# Editing a minibinder against a Crucibulum laeve acyltransferase

The target is an acyl-CoA N-acyltransferase from *Crucibulum laeve*.

Target sequence: MFTTDRLHLRAWREGDDENILSLFNNAHLAPSFAPDFIVPRGPKHKEFMNKMAEDALMYCVIEEKETNKYMGVVGFENKPDGKNRRGQFVIGMLPEFWRKGYGEEASRFVIDYGFRSLGLHRISLGVFEGNDRAIALYRRLGFVDEGTLRKQLWKDGGWWDVYLMGLLEDEWATAQKSTTASGR

Starting binder sequence: SSEMEEFLRQAGDFMLFKAQQFVAEGKMSYDDIKEMLEDAVAEGEPEAPRMLKSFKEWYAAMQ

Folding the sequences together gives this model.
């Protein structure tokens, strides 16, 4: 379990799929994480969620420290790759916890852990066009634009772009030195 | 609320992206994902009809 000023970041455990239902709005999306005694799930839902979890380098549940309320998920969705030392960042937060700095707090911890403790040299992400809230967060964290996967997602009768952003270990280290010097 | 609608739309788009990726990579079949989405529609999930429609259109165009 990891701890920040206001958050617990803990490993995924059985039953967490019911807590993240509100992120995906589907009780059937995470059968490997649902307690078997609560809701029967088809094998296809279990397989889908297992495939997502199998590839994750790190996948944490975000909980509010004072209440233990489920708030979201954060981590690196890519397979471990010690040779290339890369992380594919992901974060999702329930709307009731937006605009309170929680997403940034969780993100800064996980990014720093990725560089310092997991030995990553590069963290990257994709963000769907039109997700301005996420793009704004990533820019505050120091991610820079690296290009566009044009027409990557089919939805709503058309193709939509995925924007690529990246952050290097030395960029993060430099930014943290400036922040620390300011805060002293 | 509009924030809840935004959240649900973003979550649905993420799941749709993973679904298309799984089929393209051969991790799950089209029929398996379609069955998953049809179950979600039957359960009343707000974004599931939009996801199912887009998923079926995507697969048809891929053929």
């Amino acid at each position: 379990m990891f701890t920040t000023d206001r958050l617990h970041l803990r490993a995924w455990r059985e039953g967490d799929d019911e807590n993240i239902l509100s992120l995906f709005n589907n009780a059937h999306l995470a059968p490997s994480f649902a307690p078997d005694f609560i809701v029967p799930r088809g094998p296809k839902h279990k397989e889908f969620m297992n495939k997502m979890a199998e590839d994750a380098l790190m996948y944490c549940v975000i909980e509010e420290k004072e209440t233990n309320k489920y708030m979201g998920v954060v981590g690196f969705e890519n397979k471990p790759d010690g040779k290339n030392r890369r992380g594919q960042f992901v974060i999702g937060m329930l709307p009731e916890f937006w605009r309170k700095g929680y997403g940034e707090e969780a993100s800064r911890f996980v990014i720093d852990y990725g560089f310092r403790s997991l030995g990553l040299h590069r963290i990257s992400l994709g963000v769907f066009e039109g997700n301005d809230r996420a793009i704004a967060l990533y820019r505050r964290l120091g991610f820079v634009d690296e290009g566009t996967l044009r027409k990557q997602l089919w939805k709503d009768g058309g193709w939509w772009d995925v924007y690529l952003m990246g952050l290097l270990e030395d960029e993060w280290a430099t930014a943290q030195k400036s922040t620390t010097a300011s805060g002293r | 609320s509009s924030e809840m609608e935004e959240f649900l739309r973003q979550a649905g788009d993420f799941m749709l992206f993973k679904a298309q990726q799984f089929v393209a990579e051969g991790k799950m079949s089209y029929d398996d994902i379609k069955e998953m989405l049809e179950d979600a529609v039957a359960e009343g999930e707000p974004e599931a009809p939009r996801m199912l429609k887009s998923f079926k259109e995507w697969y048809a165009a891929m053929q």

All structures and binding effects described here come from computer predictions, not experiments.

## Variant 1: A19L and R50Y

In the starting binder, the first parent, Ala19 touches target Phe48 and Arg50 forms a salt bridge with target Asp156. The edits are predicted to be severely damaging. No reliable complex emerges, so the cause is unclear.

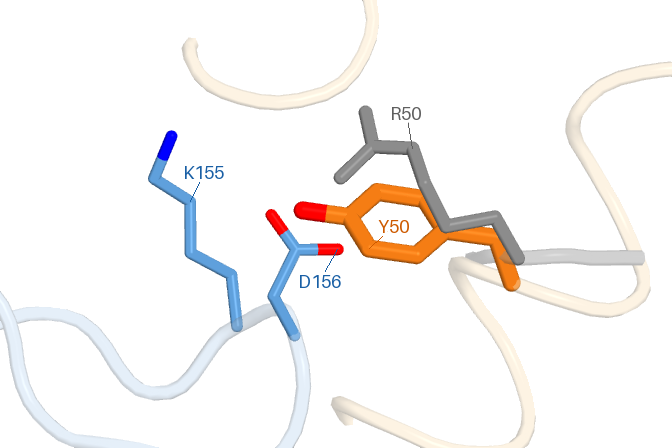
R50Y near target Lys155 and Asp156, with the old side chain gray, the new one orange and target residues blue. Here and below, any dashes link polar atoms that lie close in one sampled model; the text counts only contacts that most of the models share.

## Variant 2: A11L and R50N

Ala11 rests against target Phe24, while Arg50 pairs with target Asp156 near the like-charged Lys155. Predicted affinity is essentially unchanged, and the parent stays. The binder shifts, with Leu11 against target Phe24 and Asn50 only grazing target Asp156. The salt bridge seems dispensable here, though new contacts elsewhere may compensate.

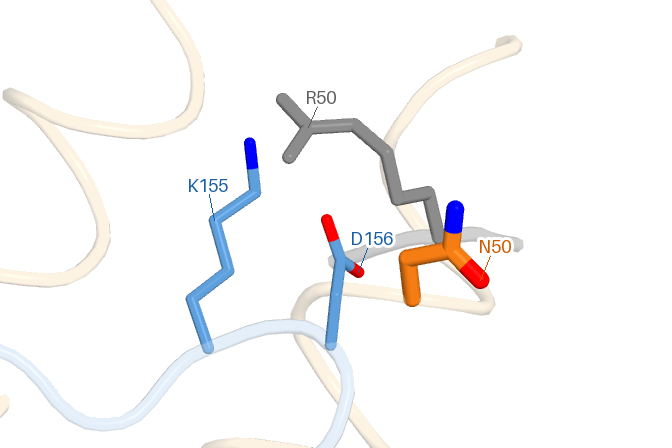
R50N beside target Lys155 and Asp156.

## Variant 3: E6L and A19F

Glu6 lies against target Trp98, and Ala19 against target Phe48. The pair is predicted to be tolerated, without displacing the parent. Leu6 loses contact, while Phe19 reaches target Val39 and Phe48 as the binder repositions. Bulk at position 19 is therefore unlikely to explain variant 1 alone.

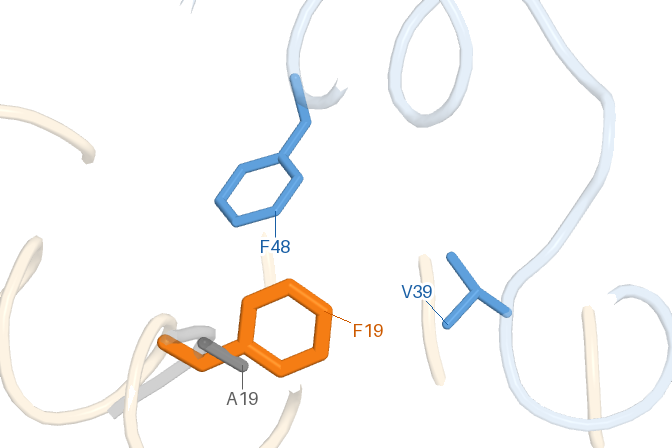
A19F with target Val39 and Phe48.

## Variant 4: K18Y and E57Y

Lys18 touches target Met52 and pairs with target Glu77; Glu57 hydrogen-bonds to target Trp154. This variant underperforms in silico. Its placement is uncertain, but tyrosine cannot preserve the charge pair, which may contribute.

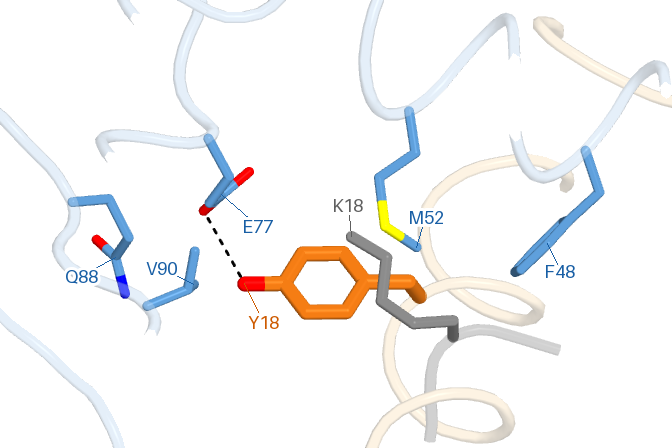
K18Y among target Phe48, Met52 and Glu77.

## Variant 5: F17Y and A19S

Phe17 nestles against target Phe128, Gln152 and Leu153, and Ala19 meets target Phe48. The calculation favors this variant, which becomes the parent. Tyr17 keeps the same neighbors, while Ser19 hardly reaches target Phe48. An added hydroxyl may suit this partly polar patch, but the edits' contributions cannot be separated.

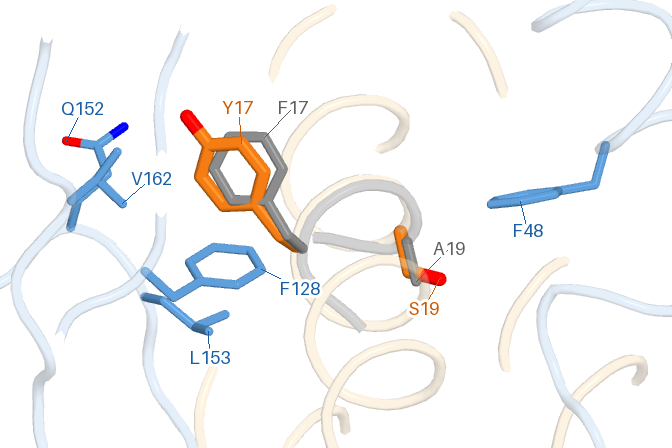
F17Y and A19S with target Phe48, Phe128, Gln152 and Leu153.

## Variant 6: D32N and M51R

Asp32, in the binder's second helix, forms a salt bridge with target Lys44 close to Glu47. Met51 has no lasting target contact. The variant is predicted to bind far more weakly, and no dependable complex is obtained. Neutralizing Asp32 could be responsible, as could a new charge that unsettles the binder's fold.

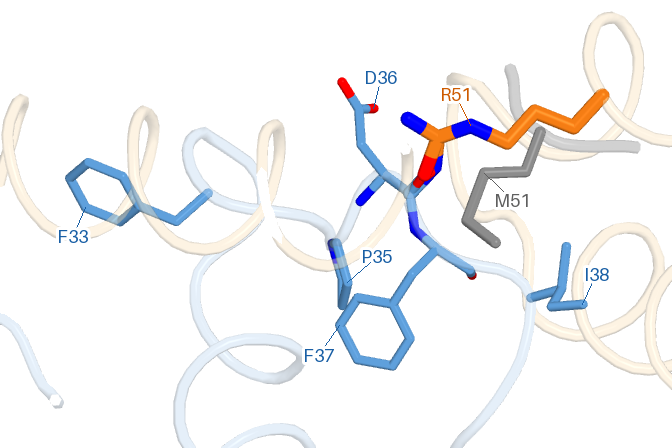
M51R near target Phe33, Pro35 and Asp36.

## Variant 7: E6Q and L16V

In this parent, Glu6 touches target Trp98 and pairs with target Arg133. Leu16 lies against target Leu153 and Lys155. Predicted affinity is lower. Gln6 keeps only the tryptophan contact, Val16 scarcely reaches target Leu153, and binder Gln20 loses its hydrogen bond to the target's Trp154 backbone. The shorter valine may loosen the fit along this strand.

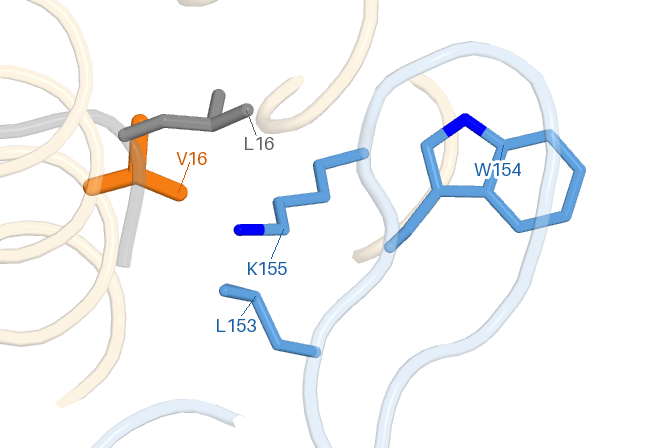
L16V beside target Leu153, Trp154 and Lys155.

## Variant 8: E3D and F7W

Glu3 touches target Trp98 and pairs with target Arg99. Phe7 sits among target Phe24, Leu94, Pro95 and Trp98. The calculation shows no preference, so the parent is retained. Both replacements preserve these contacts, and Trp7 adds a hydrogen bond to the target's Met93 backbone. The site apparently accepts either ring.

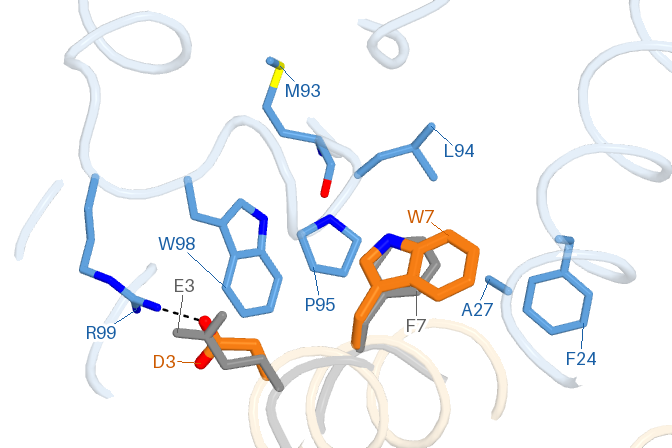
F7W and E3D with target Phe24, Met93, Trp98 and Arg99.

## Variant 9: L8M and A11S

Neither Leu8 nor Ala11 consistently touches the target in this parent. Predicted affinity holds level, and the edits are dropped. Met8 and Ser11 also stay clear, which probably explains the indifference.

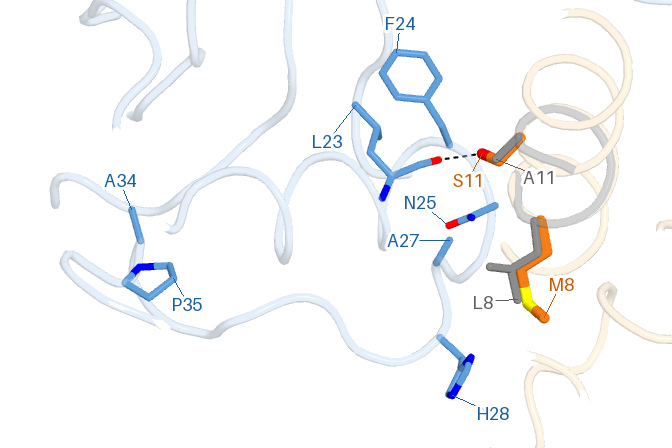
L8M and A11S near target Leu23, Phe24 and Asn25.

## Variant 10: E6N and Q10H

Glu6 engages target Trp98 and Arg133, and Gln10 hydrogen-bonds to target Asn131. The variant is disfavored by the calculation. Asn6 loses both partners, and His10 touches target Asn131 without the hydrogen bond. Either loss could matter, although variant 3 tolerated losing both the Glu6 and Gln10 contacts in a shifted complex.

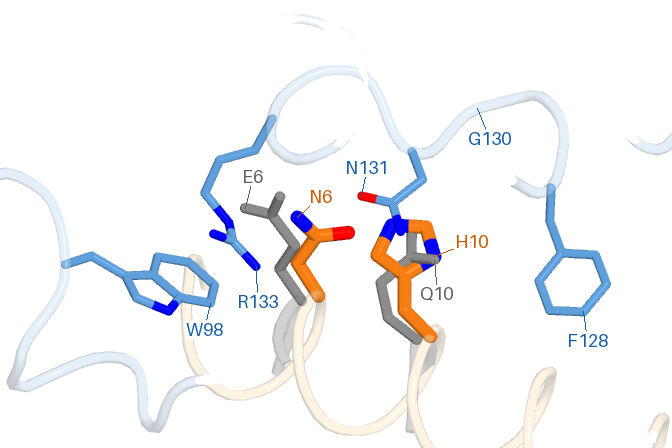
Q10H and E6N with target Trp98, Asn131 and Arg133.

## Variant 11: Q20E and M36V

Gln20 hydrogen-bonds to the target's Trp154 backbone, and Met36 spans target Lys44, His45 and Phe48. Predicted affinity falls sharply, with no trustworthy arrangement to inspect. Glutamate lacks glutamine's hydrogen-bond donor, and valine is shorter and less suited to helices than methionine; either could be costly.

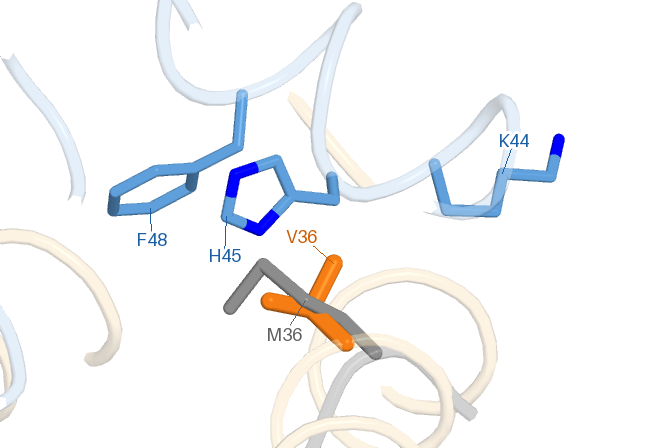
M36V facing target Lys44, His45 and Phe48.

## Variant 12: F14R and I33F

Phe14 contacts target Met52, and Ile33 contacts target Phe48. The variant matches the parent in silico and is set aside. In a shifted complex, Arg14 touches target Phe128 and pairs with target Asp36, but Phe33 only brushes target Phe48 and binder Lys27 loses its salt bridge to target Asp55. Gains and losses may cancel.

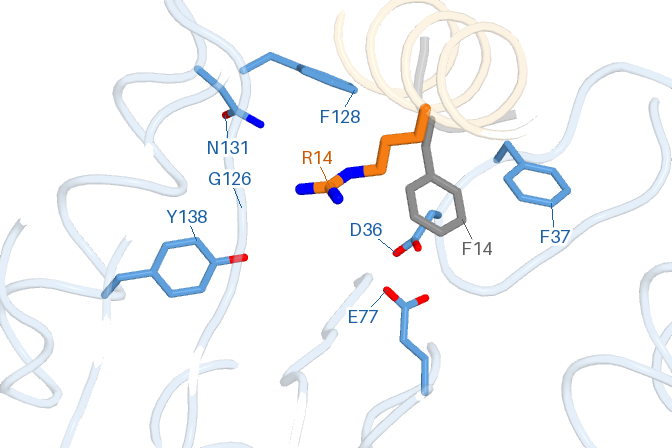
F14R with target Asp36 and Phe128.

## Variant 13: D13L and M28H

Asp13 touches target Phe128 and pairs with target Lys155. Met28, in a binder loop, lies across target Glu47, Phe48 and Lys51. The calculation strongly disfavors this combination and yields no credible complex. Leucine offers the lysine no polar partner, and histidine may fit poorly where flexible methionine lay.

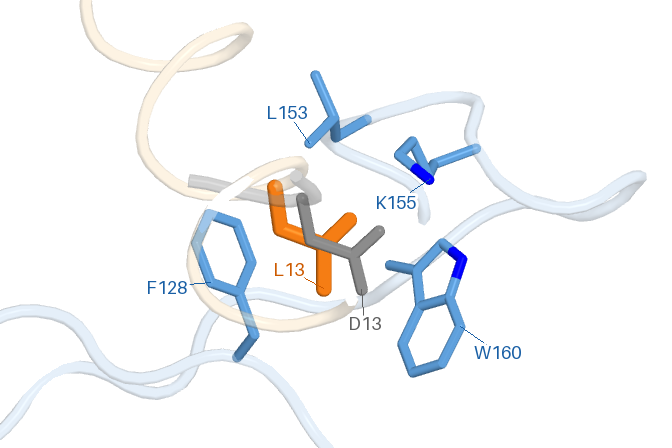
D13L near target Phe128 and Lys155.

## Variant 14: F22L and E47F

Phe22 covers target Phe48, Lys51 and Met52, whereas the binder's Glu47 makes no persistent contact. Weaker binding is predicted. Leu22 reaches only target Phe48, and Phe47 finds no partner. Reduced coverage of the target helix is a likely cause.

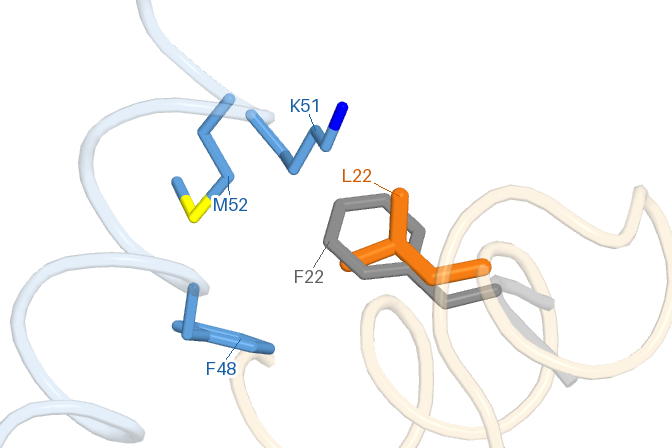
F22L against target Phe48, Lys51 and Met52.

## Variant 15: D32Y and R50M

Asp32 and Arg50 form salt bridges with target Lys44 and Asp156, respectively. The variant underperforms its parent in silico. Tyr32 hydrogen-bonds to target Glu47 and the Lys44 backbone, and Met50 touches target Lys155 and Asp156, but both bridges and binder Gln20's hydrogen bond disappear. Since variant 2 tolerated losing Arg50, the charge at position 32 may matter more.

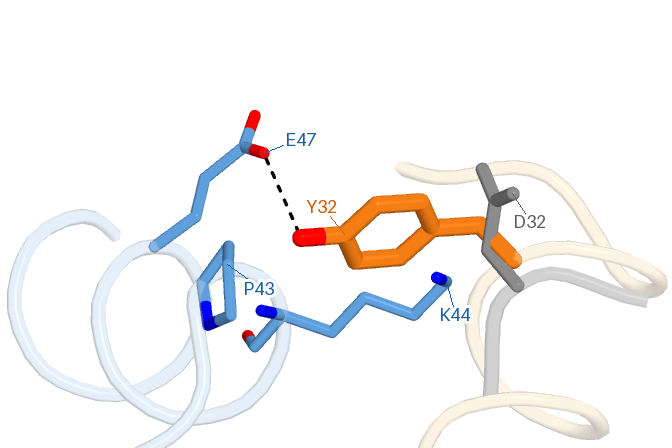
D32Y beside target Lys44 and Glu47.

## Variant 16: E3D and D13T

Glu3 pairs with target Arg99, while Asp13 touches target Phe128 and pairs with target Lys155. These edits are predicted to be advantageous and are carried forward. Asp3 preserves its predecessor's contacts, and Thr13 stays against target Phe128 while hydrogen-bonding to target Lys155. Binder Phe14 also gains target Phe128, although Glu6 loses its salt bridge. Threonine's methyl and hydroxyl may suit these mixed neighbors, but D13T is never tested alone.

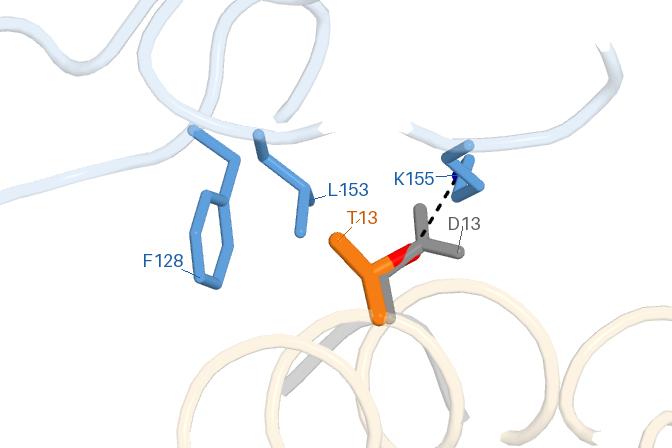
D13T with target Phe128, Leu153 and Lys155.

## Variant 17: F14W and A61L

Phe14 now touches target Met52 and Phe128; Ala61, near the end of the binder's third helix, has no stable contact. The variant is predicted to bind more tightly and replaces the parent. Trp14 retains only target Met52, while Leu61 reaches target Trp154. Extra hydrophobic burial of that tryptophan is a plausible explanation, though Trp14 may contribute.

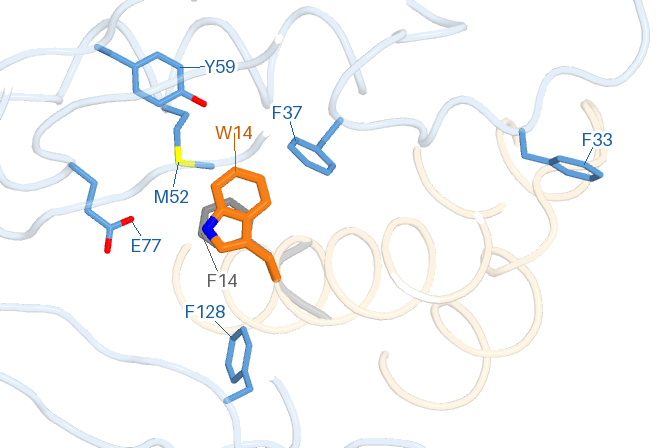
F14W among target Met52, Tyr59 and Phe128.

## What the predictions favor

Variant 17 is the best design, carrying E3D, D13T, F14W, F17Y, A19S and A61L. Its complex is confidently modelled, and its predicted affinity is far higher than that of the starting binder.

Final binder sequence: SSDMEEFLRQAGTWMLYKSQQFVAEGKMSYDDIKEMLEDAVAEGEPEAPRMLKSFKEWYALMQ

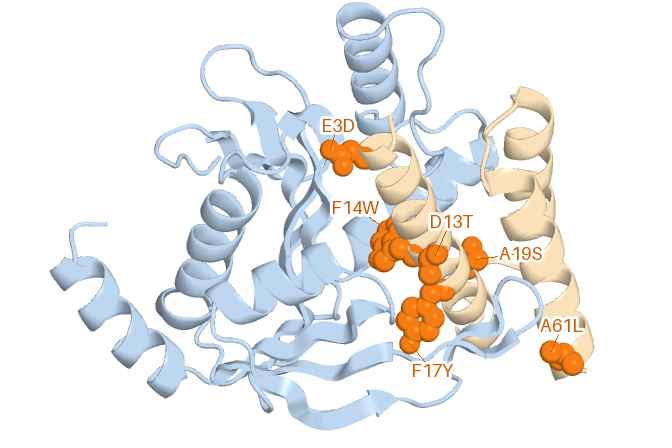
The final complex, with the target pale blue, the binder pale orange and side chains that differ from the start as orange spheres.

Because the edits came in pairs, individual preferences remain inferences. The predictions favor broad hydrophobic coverage of the target helix bearing Phe48 and Met52, supplied by binder Trp14, Met15, Phe22, Met28, Ile33 and Met36. The target's Pro95 and Trp98 patch accepts either aromatic ring tested at binder position 7.

Around target Phe128 and residues 152 to 155, the predictions favor mixed chemistry: a small polar side chain at binder position 13, leucine at 16 and tyrosine at 17, which hydrogen-bonds to target Gln152 in the final model. Target Trp154 takes hydrogen bonds from binder Gln20 and Glu57 and nonpolar contact from Trp58 and Leu61.

Complementary charges complete the modelled interface, with binder Asp3, Lys18, Lys27, Asp32 and Arg50 meeting target Arg99, Glu77, Asp55, Lys44 and Asp156, respectively. The predictions argue against shortening the side chains at binder positions 16, 22 and 36, removing charge at 18 or 32, or giving up the hydrogen bonds at 10, 13 and 20.